The target is a bacterial acyl carrier protein.

Target sequence: MKEIILSILLSIRPEAEFKQSVNFLEDGYLDSFDIIILVSELEKEFNILIPGEQVSPENFMNISTIVSLLDSLINK

Starting nanobody, numbered sequentially along the chain: QVKLEESGGGLVQAGGSLRLSCAASGRTFSRYSLGWFRQTPGKERELVAAIRASGDRTHYADSVKGRFTISRDNAKSTVYLQMNSLKPEDTAVYYCAAPLGGSLELYWGPGTQVTVSS

Predicted structure:
Amino acid sequence: MKEIILSILLSIRPEAEFKQSVNFLEDGYLDSFDIIILVSELEKEFNILIPGEQVSPENFMNISTIVSLLDSLINK
Amino acid sequence: QVKLEESGGGLVQAGGSLRLSCAASGRTFSRYSLGWFRQTPGKERELVAAIRASGDRTHYADSVKGRFTISRDNAKSTVYLQMNSLKPEDTAVYYCAAPLGGSLELYWGPGTQVTVSS
């Protein structure tokens, strides 16, 4: 799962050091435009629907928080 | 409160054109990035196009590149999707969505139907 998420992130921002970041938004690696694309790519890859209210800095700040969000949506 | 409302959908023949509008109300509209998604019954929604708040970056799905153009008019608080060379497979409900403010929560419009007949 983490490697797939990293691949998606790099397709959006190839220059960013996502593996080393604990907060993508604070580090300036993603903006609101990138979040739109990221949500779409995650929904497509994992065959899920991400509710709009769960699109938040808390859930999208690093790879580990994204994994936790996806696990919760897949295992429903 | 921010509200998004799509308009401009309808029935059109293949090869035709439509322009969708997404009107937003609320503070600081010019600071919102916005995406157009579409959904066909029985299928998952897909991102069609997105535009950065500043307007300096756009993104398109491969299936619409060269046919669709996203643009924004911040004075009118509106984002447009110009759809040219329409095909029957473009038939879907089209939604606009925006991640708002520091919360990033995606707000969605109610959708507008686009039907392309052969």
């Amino acid at each position: 799962m983490k490697e797939i998420i990293l691949s998606i992130l790099l397709s959006i921002r190839p220059e960013a050091e996502f593996k080393q970041s604990v907060n993508f938004l604070e580090d300036g690696y993603l903006d609101s435009f990138d979040i739109i694309i990221l949500v779409s790519e995650l929904e497509k890859e994992f065959n899920i629907l991400i509710p709009g209210e769960q699109v938040s800095p808390e859930n999208f700040m690093n790879i580990s928080t994204i994994v936790s969000l996806l696990d919760s949506l897949i295992n429903k | 409160q921010v509200k998004l409302e799509e308009s401009g959908g309808g029935l059109v023949q293949a090869g035709g054109s439509l322009r969708l509008s997404c009107a937003a109300s609320g503070r600081t509209f010019s600071r919102y990035s916005l995406g157009w998604f579409r959904q066909t019954p029985g299928k998952e929604r897909e991102l069609v196009a997105a535009i950065r708040a500043s307007g300096d970056r756009t993104h398109y799905a491969d299936s619409v590149k060269g046919r669709f153009t996203i643009s924004r008019d911040n004075a009118k608080s509106t984002v447009y999707l110009q759809m040219n060379s329409l095909k029957p497979e473009d038939t879907a409900v089209y939604y606009c969505a925006a991640p708002l403010g520091g919360s990033l929560e995606l707000y969605w419009g109610p959708g507008t139907q686009v039907t392309v007949s052969s």

The structures and binding effects described here were computed, not measured, and remain predictions.

## Variant 1: Gly35→Leu/Ser103→Pro

In the starting binder, Gly35 of CDR1 grazed target Ile36, and Ser103 of CDR3 brushed target Val55, Ser56 and Pro57. Introducing Gly35→Leu/Ser103→Pro lowered the predicted affinity. Leu35 packed against target Ile36 and Pro103 against Ile35, but the binder shifted, and its Ser33 lost hydrogen bonds to target Ser32 and the Phe33 backbone. The added bulk may have displaced that polar anchor.

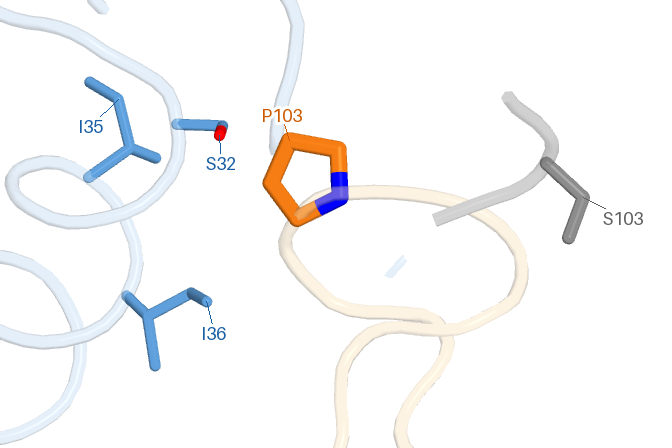
Ser103→Pro near target Ser32, Ile35 and Ile36, with the old binder overlaid on the new pose (old side chain gray, new orange, target residues blue). The close-ups each come from a single predicted structure, whose polar contacts are dashed; the text follows the consensus of the predictions, so the two can differ.

## Variant 2: Arg52→Lys/Leu106→Arg

Arg52 in CDR2 formed a salt bridge with target Asp31 and lay against Phe33, near the like-charged Arg13. Leu106 in CDR3 touched target Val55 and shared a backbone hydrogen bond with Gly52. This pair was predicted to be detrimental. Lys52 kept arginine's contacts, while Arg106 traded leucine's for a salt bridge with target Glu43. The pose moved and binder Leu104 left target Leu25 and Pro57, which perhaps outweighed the new charge pair.

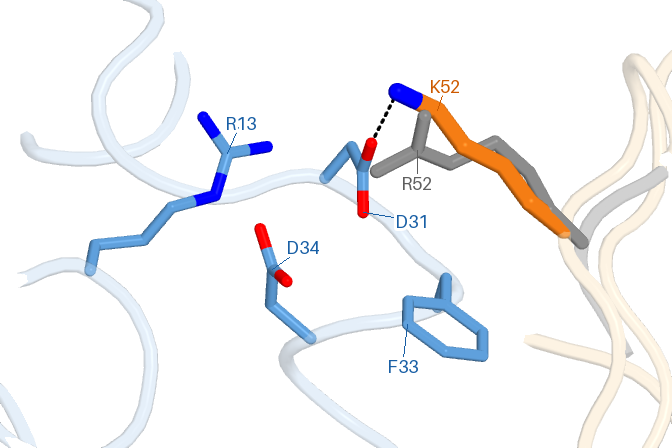
Arg52→Lys beside target Arg13, Asp31, Phe33 and Asp34.

## Variant 3: Arg57→Val

Arg57 in CDR2 rested on the ring of target Phe33. The prediction flagged Arg57→Val for a large affinity loss. No reliable binding pose emerged, so contacts could not explain the drop. Valine branches close to the backbone and may have suited this loop poorly.

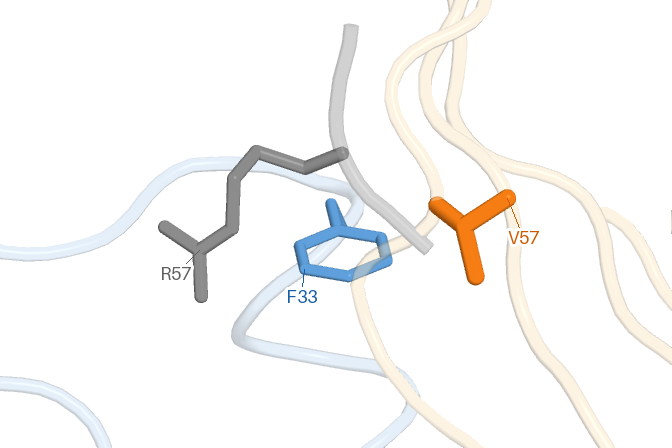
Arg57→Val overlaid on the lead's pose, beside target Phe33.

## Variant 4: Leu34→Tyr/Arg57→Val

Here the same change at Arg57, a partner of target Phe33, was combined with one at CDR1 Leu34, which only skimmed target Ile36. The binder bearing both was expected to stick less well than the current lead. Its placement was again uncertain. Valine had been harmful alone, making it the likelier cause.

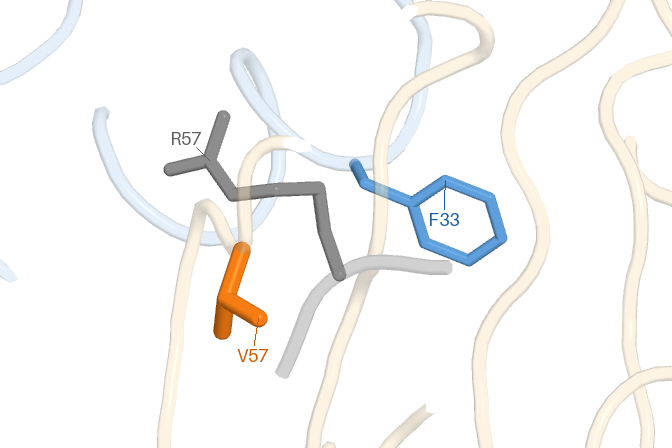
Arg57→Val with target Phe33.

## Variant 5: Gly35→Arg/Leu106→Lys

Binder Gly35 lay at the edge of target Ile36, and Leu106 met target Gly52 and Val55. Introducing these two positive side chains sharply reduced the computed affinity. The complex could not be modelled with confidence. Putting a long, charged arginine next to an isoleucine could have been costly, though the mutations were not separated.

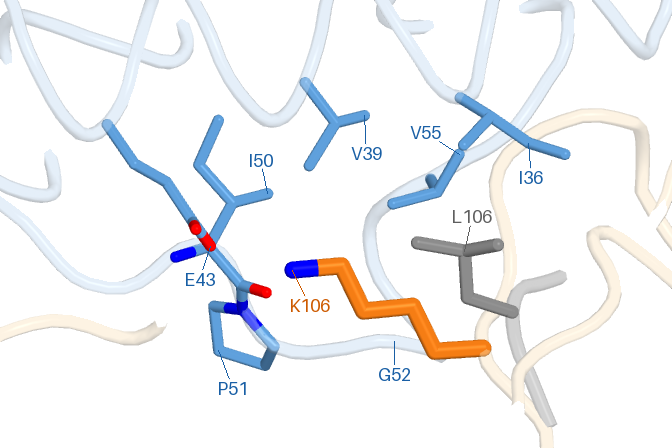
Leu106→Lys overlaid on the lead's pose, near target Val39, Glu43, Gly52 and Val55.

## Variant 6: Arg57→Leu/Leu106→Tyr

The binder's Arg57 leaned on target Phe33, and its Leu106 lay along target Gly52 and Val55. The computed verdict on this variant was unfavorable. Without a dependable pose the cause stayed unclear, but hydrophobic or aromatic replacements evidently did not guarantee a better fit beside hydrophobic partners.

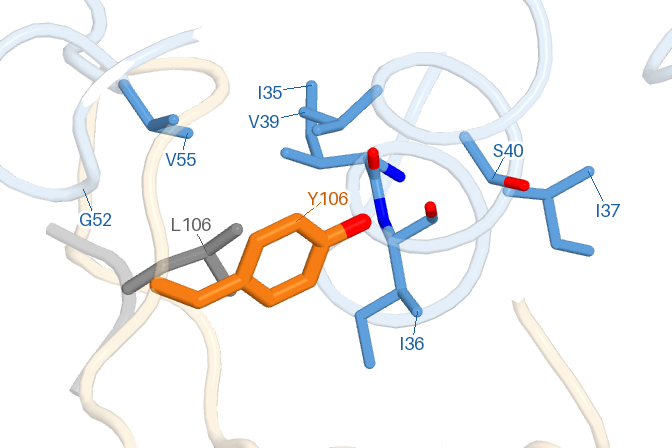
Leu106→Tyr overlaid on the lead's pose, near target Ile36, Val39, Gly52 and Val55.

## Variant 7: Thr58→Ile/His59→Val

In CDR2, Thr58 made marginal contact with target Phe33, while His59 packed against both Phe33 and Ile37. The pair was flagged as probably neutral for predicted affinity. Ile58 found no lasting partner, and Val59 kept only Phe33. In the binder's framework, Leu47 lost target Ile36 and Ile37 while Phe37 gained Ser40. The packing apparently rearranged at little net cost, and neither mutation was kept.

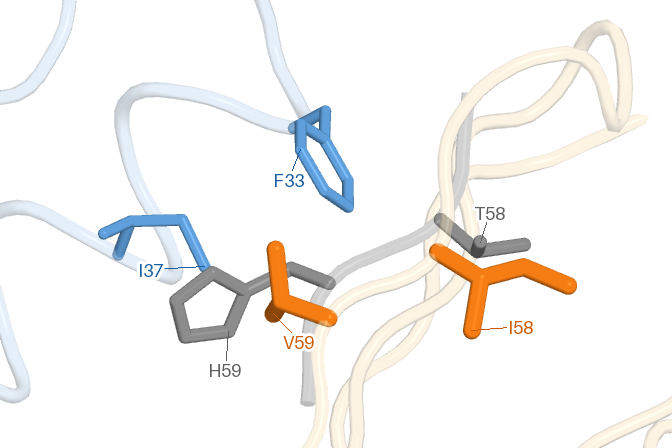
Thr58→Ile/His59→Val beside target Phe33 and Ile37.

## Variant 8: Gly35→Glu/Ser103→Ala

Binder Gly35 and Ser103 had only glancing contacts, with target Ile36 and the Val55 to Pro57 stretch respectively. This binder was predicted to hold the target more weakly than the current lead. Glu35 pressed on target Ile36, and Ala103 had no steady partner. The pose shifted, pulling binder Ser33 off the target Phe33 backbone and binder Phe37 off Ile36. Hydrophobic, positive and negative replacements for Gly35 had all accompanied losses, suggesting a lack of room, although none was tested alone.

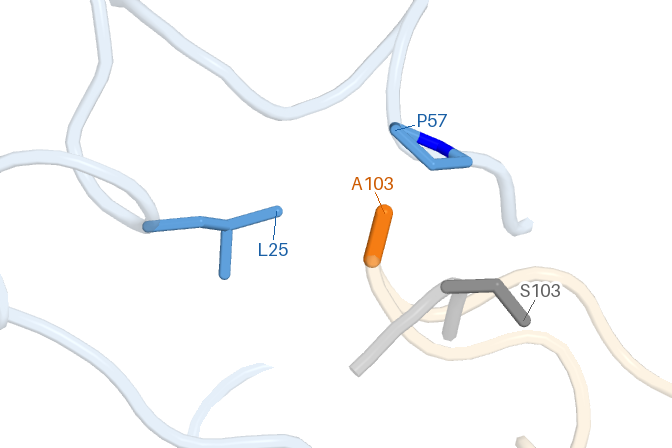
Ser103→Ala near target Leu25 and Pro57, with the old binder overlaid on the new pose.

## Variant 9: Leu104→Ile

Leu104 in CDR3 nestled against target Leu25, Ser56 and Pro57. Introducing isoleucine weakened the modelled binding and left the pose uncertain. The two side chains have the same size but branch at different points, so this patch probably depended on shape as well as hydrophobicity.

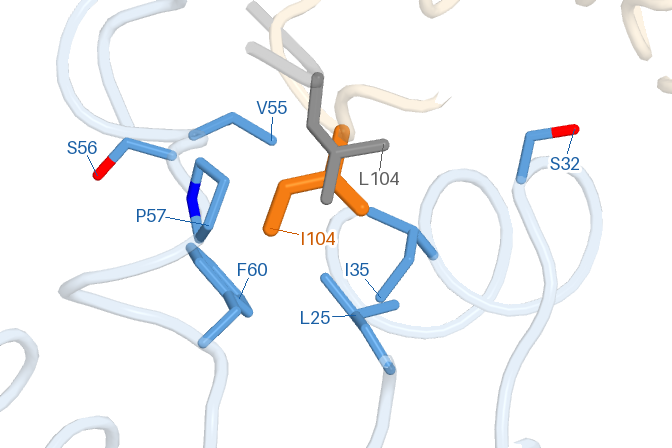
Leu104→Ile among target residues including Leu25, Ser56 and Pro57.

## Variant 10: Arg57→Ser

Binder Arg57 had target Phe33 as its packing partner. Replacing it with serine was predicted to be inconsequential, and the lead stayed unchanged. Ser57 still touched Phe33, so neither arginine's length nor its charge seemed essential. Given the valine and leucine results, the position may prefer a polar residue.

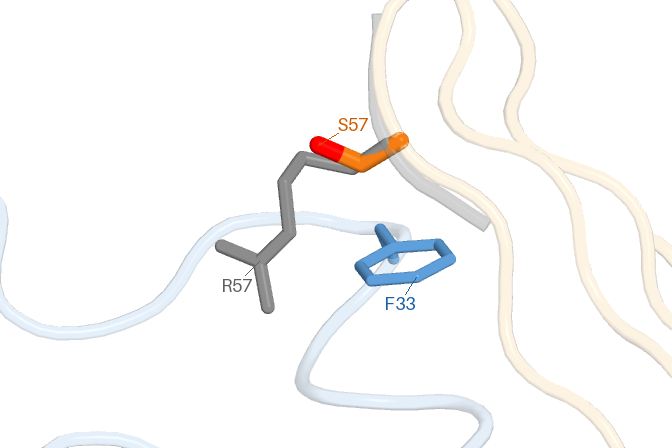
Arg57→Ser beside target Phe33.

## Variant 11: Pro99→Tyr

Pro99 in CDR3 sat against target Ser32 and Ile36. Pro99→Tyr drew a flag for a predicted affinity loss. The ring reached target Ile35, Ile36 and Val55 but gave up Ser32, while binder Arg45 lost its hold on target Leu49 and the Ile50 backbone. Tyrosine may have been too bulky to fit without disturbing other contacts.

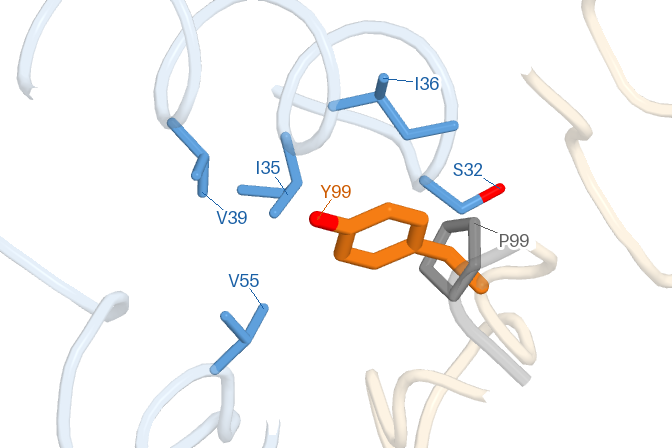
Pro99→Tyr near target Ser32, Ile35, Ile36 and Val55.

## Variant 12: Ser33→Leu/Arg52→Phe

Binder Ser33 hydrogen-bonded to target Ser32 and the Phe33 backbone, and binder Arg52 paired with target Asp31. With both replaced, the binder was expected to stick far less well than the current lead. No trustworthy pose was found. The new side chains could supply neither those hydrogen bonds nor the salt bridge, which plausibly left the target's polar groups without partners.

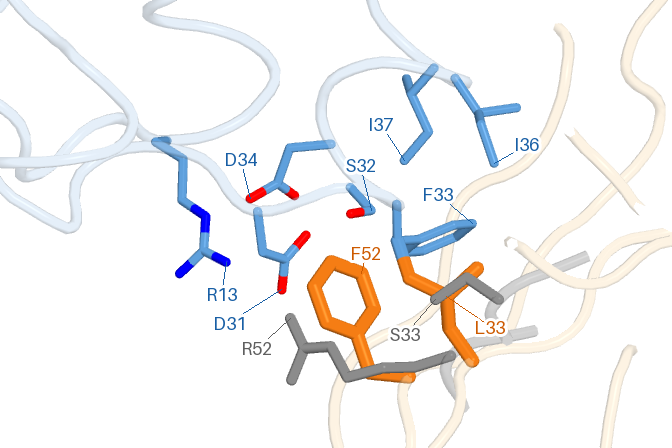
Ser33→Leu/Arg52→Phe near target Arg13, Asp31, Ser32 and Phe33.

## Variant 13: Arg31→Leu/Gly101→Ser

Neither Arg31 in CDR1 nor Gly101 in CDR3 touched the target consistently. Introducing Arg31→Leu/Gly101→Ser left the predicted affinity about the same. The replacements also stayed out of steady contact, which likely explained the indifference, and they were not retained.

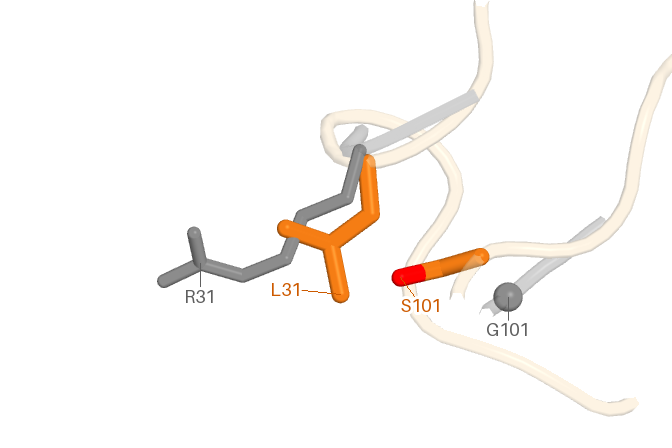
Arg31→Leu/Gly101→Ser, with no target residue close enough to be drawn.

## Variant 14: Pro99→Leu

Binder Pro99 packed on target Ser32 and Ile36. The leucine variant was computed to be beneficial and became the current lead. Leu99 preserved both contacts and added target Ile35. Binder Leu104 gained target Val55, although Glu105 lost its backbone hydrogen bond to that residue and moved away from the like-charged target Glu53. Leucine probably filled the hydrophobic space better than proline without tyrosine's crowding.

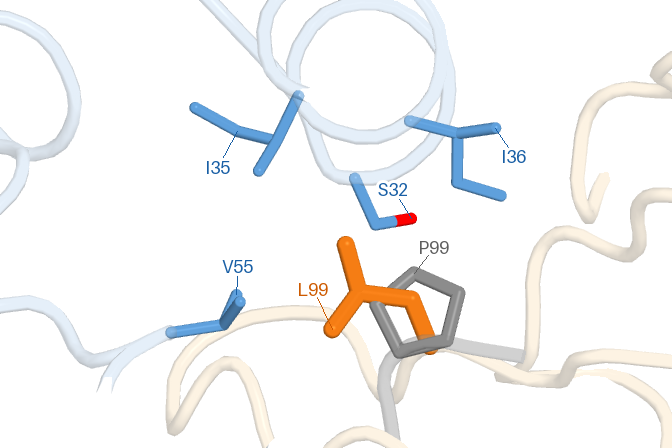
Pro99→Leu near target Ser32, Ile35, Ile36 and Val55.

## Variant 15: Leu34→Tyr

In the lead carrying Leu99, binder Leu34 only just reached target Ile36. The prediction flagged Leu34→Tyr as making little difference, and it was not adopted. Tyr34 remained equally peripheral, supporting the inference that valine had driven the loss in variant 4.

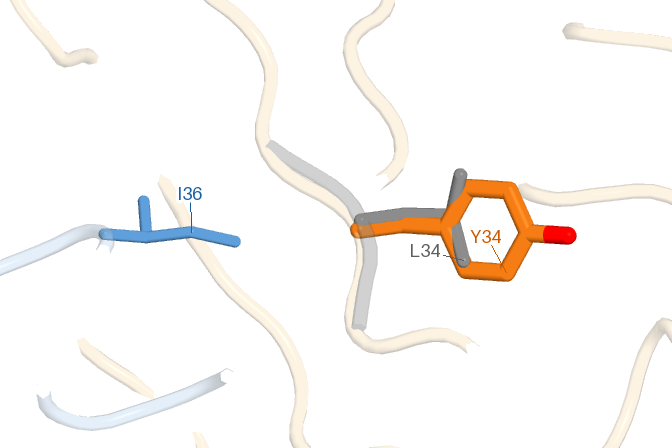
Leu34→Tyr beside target Ile36.

## Variant 16: Gly102→Val/Leu106→Trp

Binder Gly102 lightly touched target Leu25 and Pro57, and Leu106 now only brushed target Gly52 and Val55. The binder bearing this pair was predicted to stick much less well than the current lead. Val102 grazed Pro57, while Trp106 packed against target Ile36, Gly52 and Val55. However, binder Phe37 lost target Ile36, Leu47 lost Ile37, and Arg45 lost its hydrogen bond to Ile50. The large ring may have wedged the framework away, though valine could also have strained the loop.

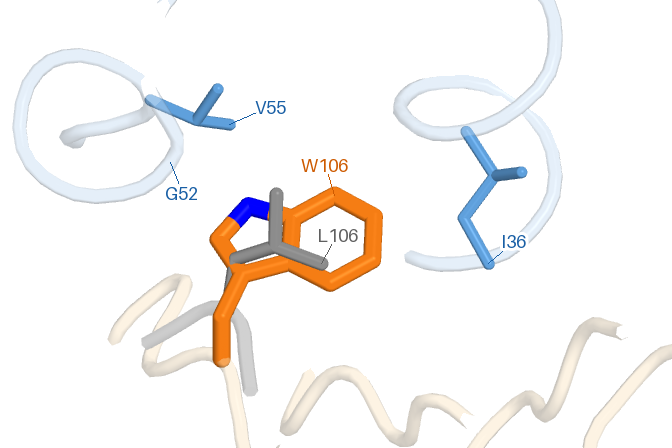
Leu106→Trp near target Ile36, Gly52 and Val55.

## Variant 17: Gly101→Leu/Ser103→Tyr

Binder Gly101 now skimmed target Ser32, and Ser103 skimmed target Pro57. Introducing Gly101→Leu/Ser103→Tyr kept the modelled affinity roughly level, so the lead stood. Leu101 packed against target Asp31, a poor chemical match for a hydrocarbon, and Tyr103 found no stable contact. Binder Leu99 gained target Val55 as Leu104 lost it, suggesting that packing was mostly redistributed.

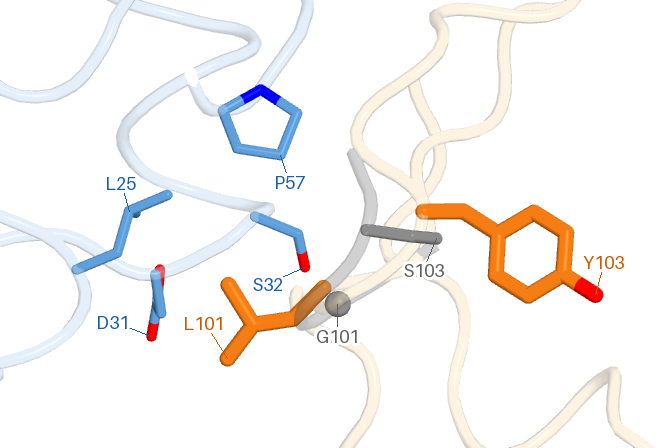
Gly101→Leu/Ser103→Tyr near target Leu25, Asp31, Ser32 and Pro57.

## Variant 18: Gly101→Thr/Glu105→Gly

Binder Gly101 lay at the fringe of target Ser32, and Glu105 no longer had a steady partner. The predicted verdict was favorable, and both mutations joined Leu99 in the lead. Thr101 hydrogen-bonded to the side chain and backbone of target Ser32. Gly105 restored the backbone bond to target Val55, and binder Leu106 regained its own to Gly52. The new hydroxyl, a more flexible loop or the removal of a negative charge facing an acidic target could each have helped.

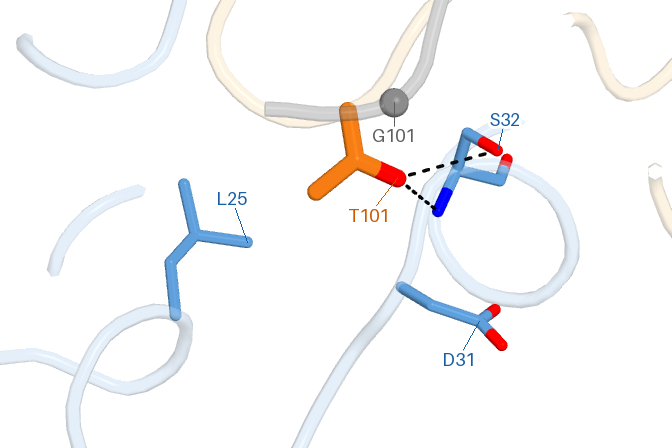
Gly101→Thr near target Leu25, Asp31 and Ser32.

## Variant 19: Leu100→Arg/Leu106→Arg

Binder Leu100 grazed target Ser32, while Leu106 packed on target Gly52 and Val55 and bonded to the Gly52 backbone. This pair was flagged for a predicted affinity gain and was carried forward. Arg100 stayed marginal. Arg106 kept the Gly52 bond and Val55 packing, and took over binder Arg45's salt bridge with target Glu43 and hydrogen bond to the Ile50 backbone.

Those contacts made Arg106 the likelier contributor, though it was not isolated. In variant 2 it had accompanied a loss, but with Lys52 and an unmodified remainder of CDR3, so its value probably depended on context.

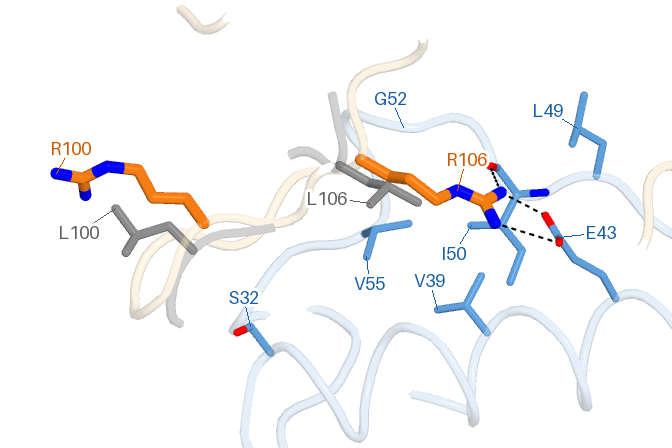
Leu100→Arg/Leu106→Arg near target Ser32, Glu43, Ile50, Gly52 and Val55.

## The resulting design

The best design carried Pro99→Leu/Leu100→Arg/Gly101→Thr/Glu105→Gly/Leu106→Arg, all in CDR3. It was predicted to bind far better than the starting nanobody, with a confidently modelled interface.

Final sequence: QVKLEESGGGLVQAGGSLRLSCAASGRTFSRYSLGWFRQTPGKERELVAAIRASGDRTHYADSVKGRFTISRDNAKSTVYLQMNSLKPEDTAVYYCAALRTGSLGRYWGPGTQVTVSS

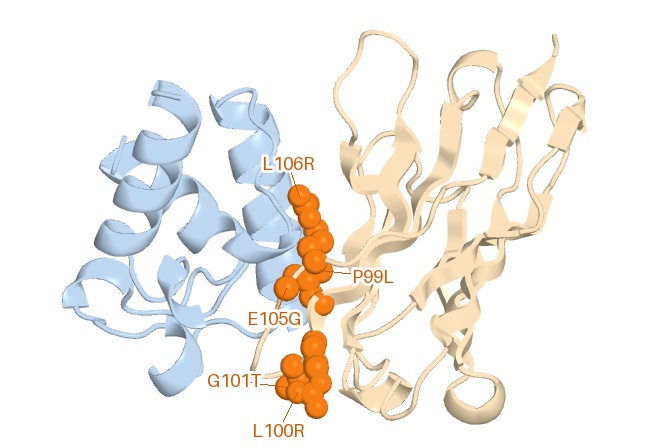
The final complex, with the target pale blue, the binder pale orange and the side chains that differ from the start as orange spheres.

## What this target wants

The predictions favored close hydrophobic packing on the target's helical Phe33, Ile35, Ile36 and Ile37. Binder Phe37, Leu47, Ala50, Arg57 and His59 supplied much of it, and Leu99 was the only mutation to improve predicted binding on its own. At binder position 104, leucine was preferred to isoleucine against target Ser56 and Pro57.

Around that core, the models favored matched polar partners: binder Ser33 for target Ser32 and the Phe33 backbone, Arg52 for Asp31, and Arg106 for Glu43 and the Ile50 backbone. Binder Gly105 and Arg106 also made backbone bonds to target Val55 and Gly52. Thr101 belonged to a favorable pair, but its hydrogen bonds were not among the final design's main contacts.

The predictions argued against tyrosine at binder position 99 and valine at 57. From paired mutations, they more tentatively disfavored enlarging Gly35, placing large rings at 106, and making both Ser33 and Arg52 hydrophobic. Extra contacts at a mutated residue tended not to pay when they displaced the binder's established grip elsewhere.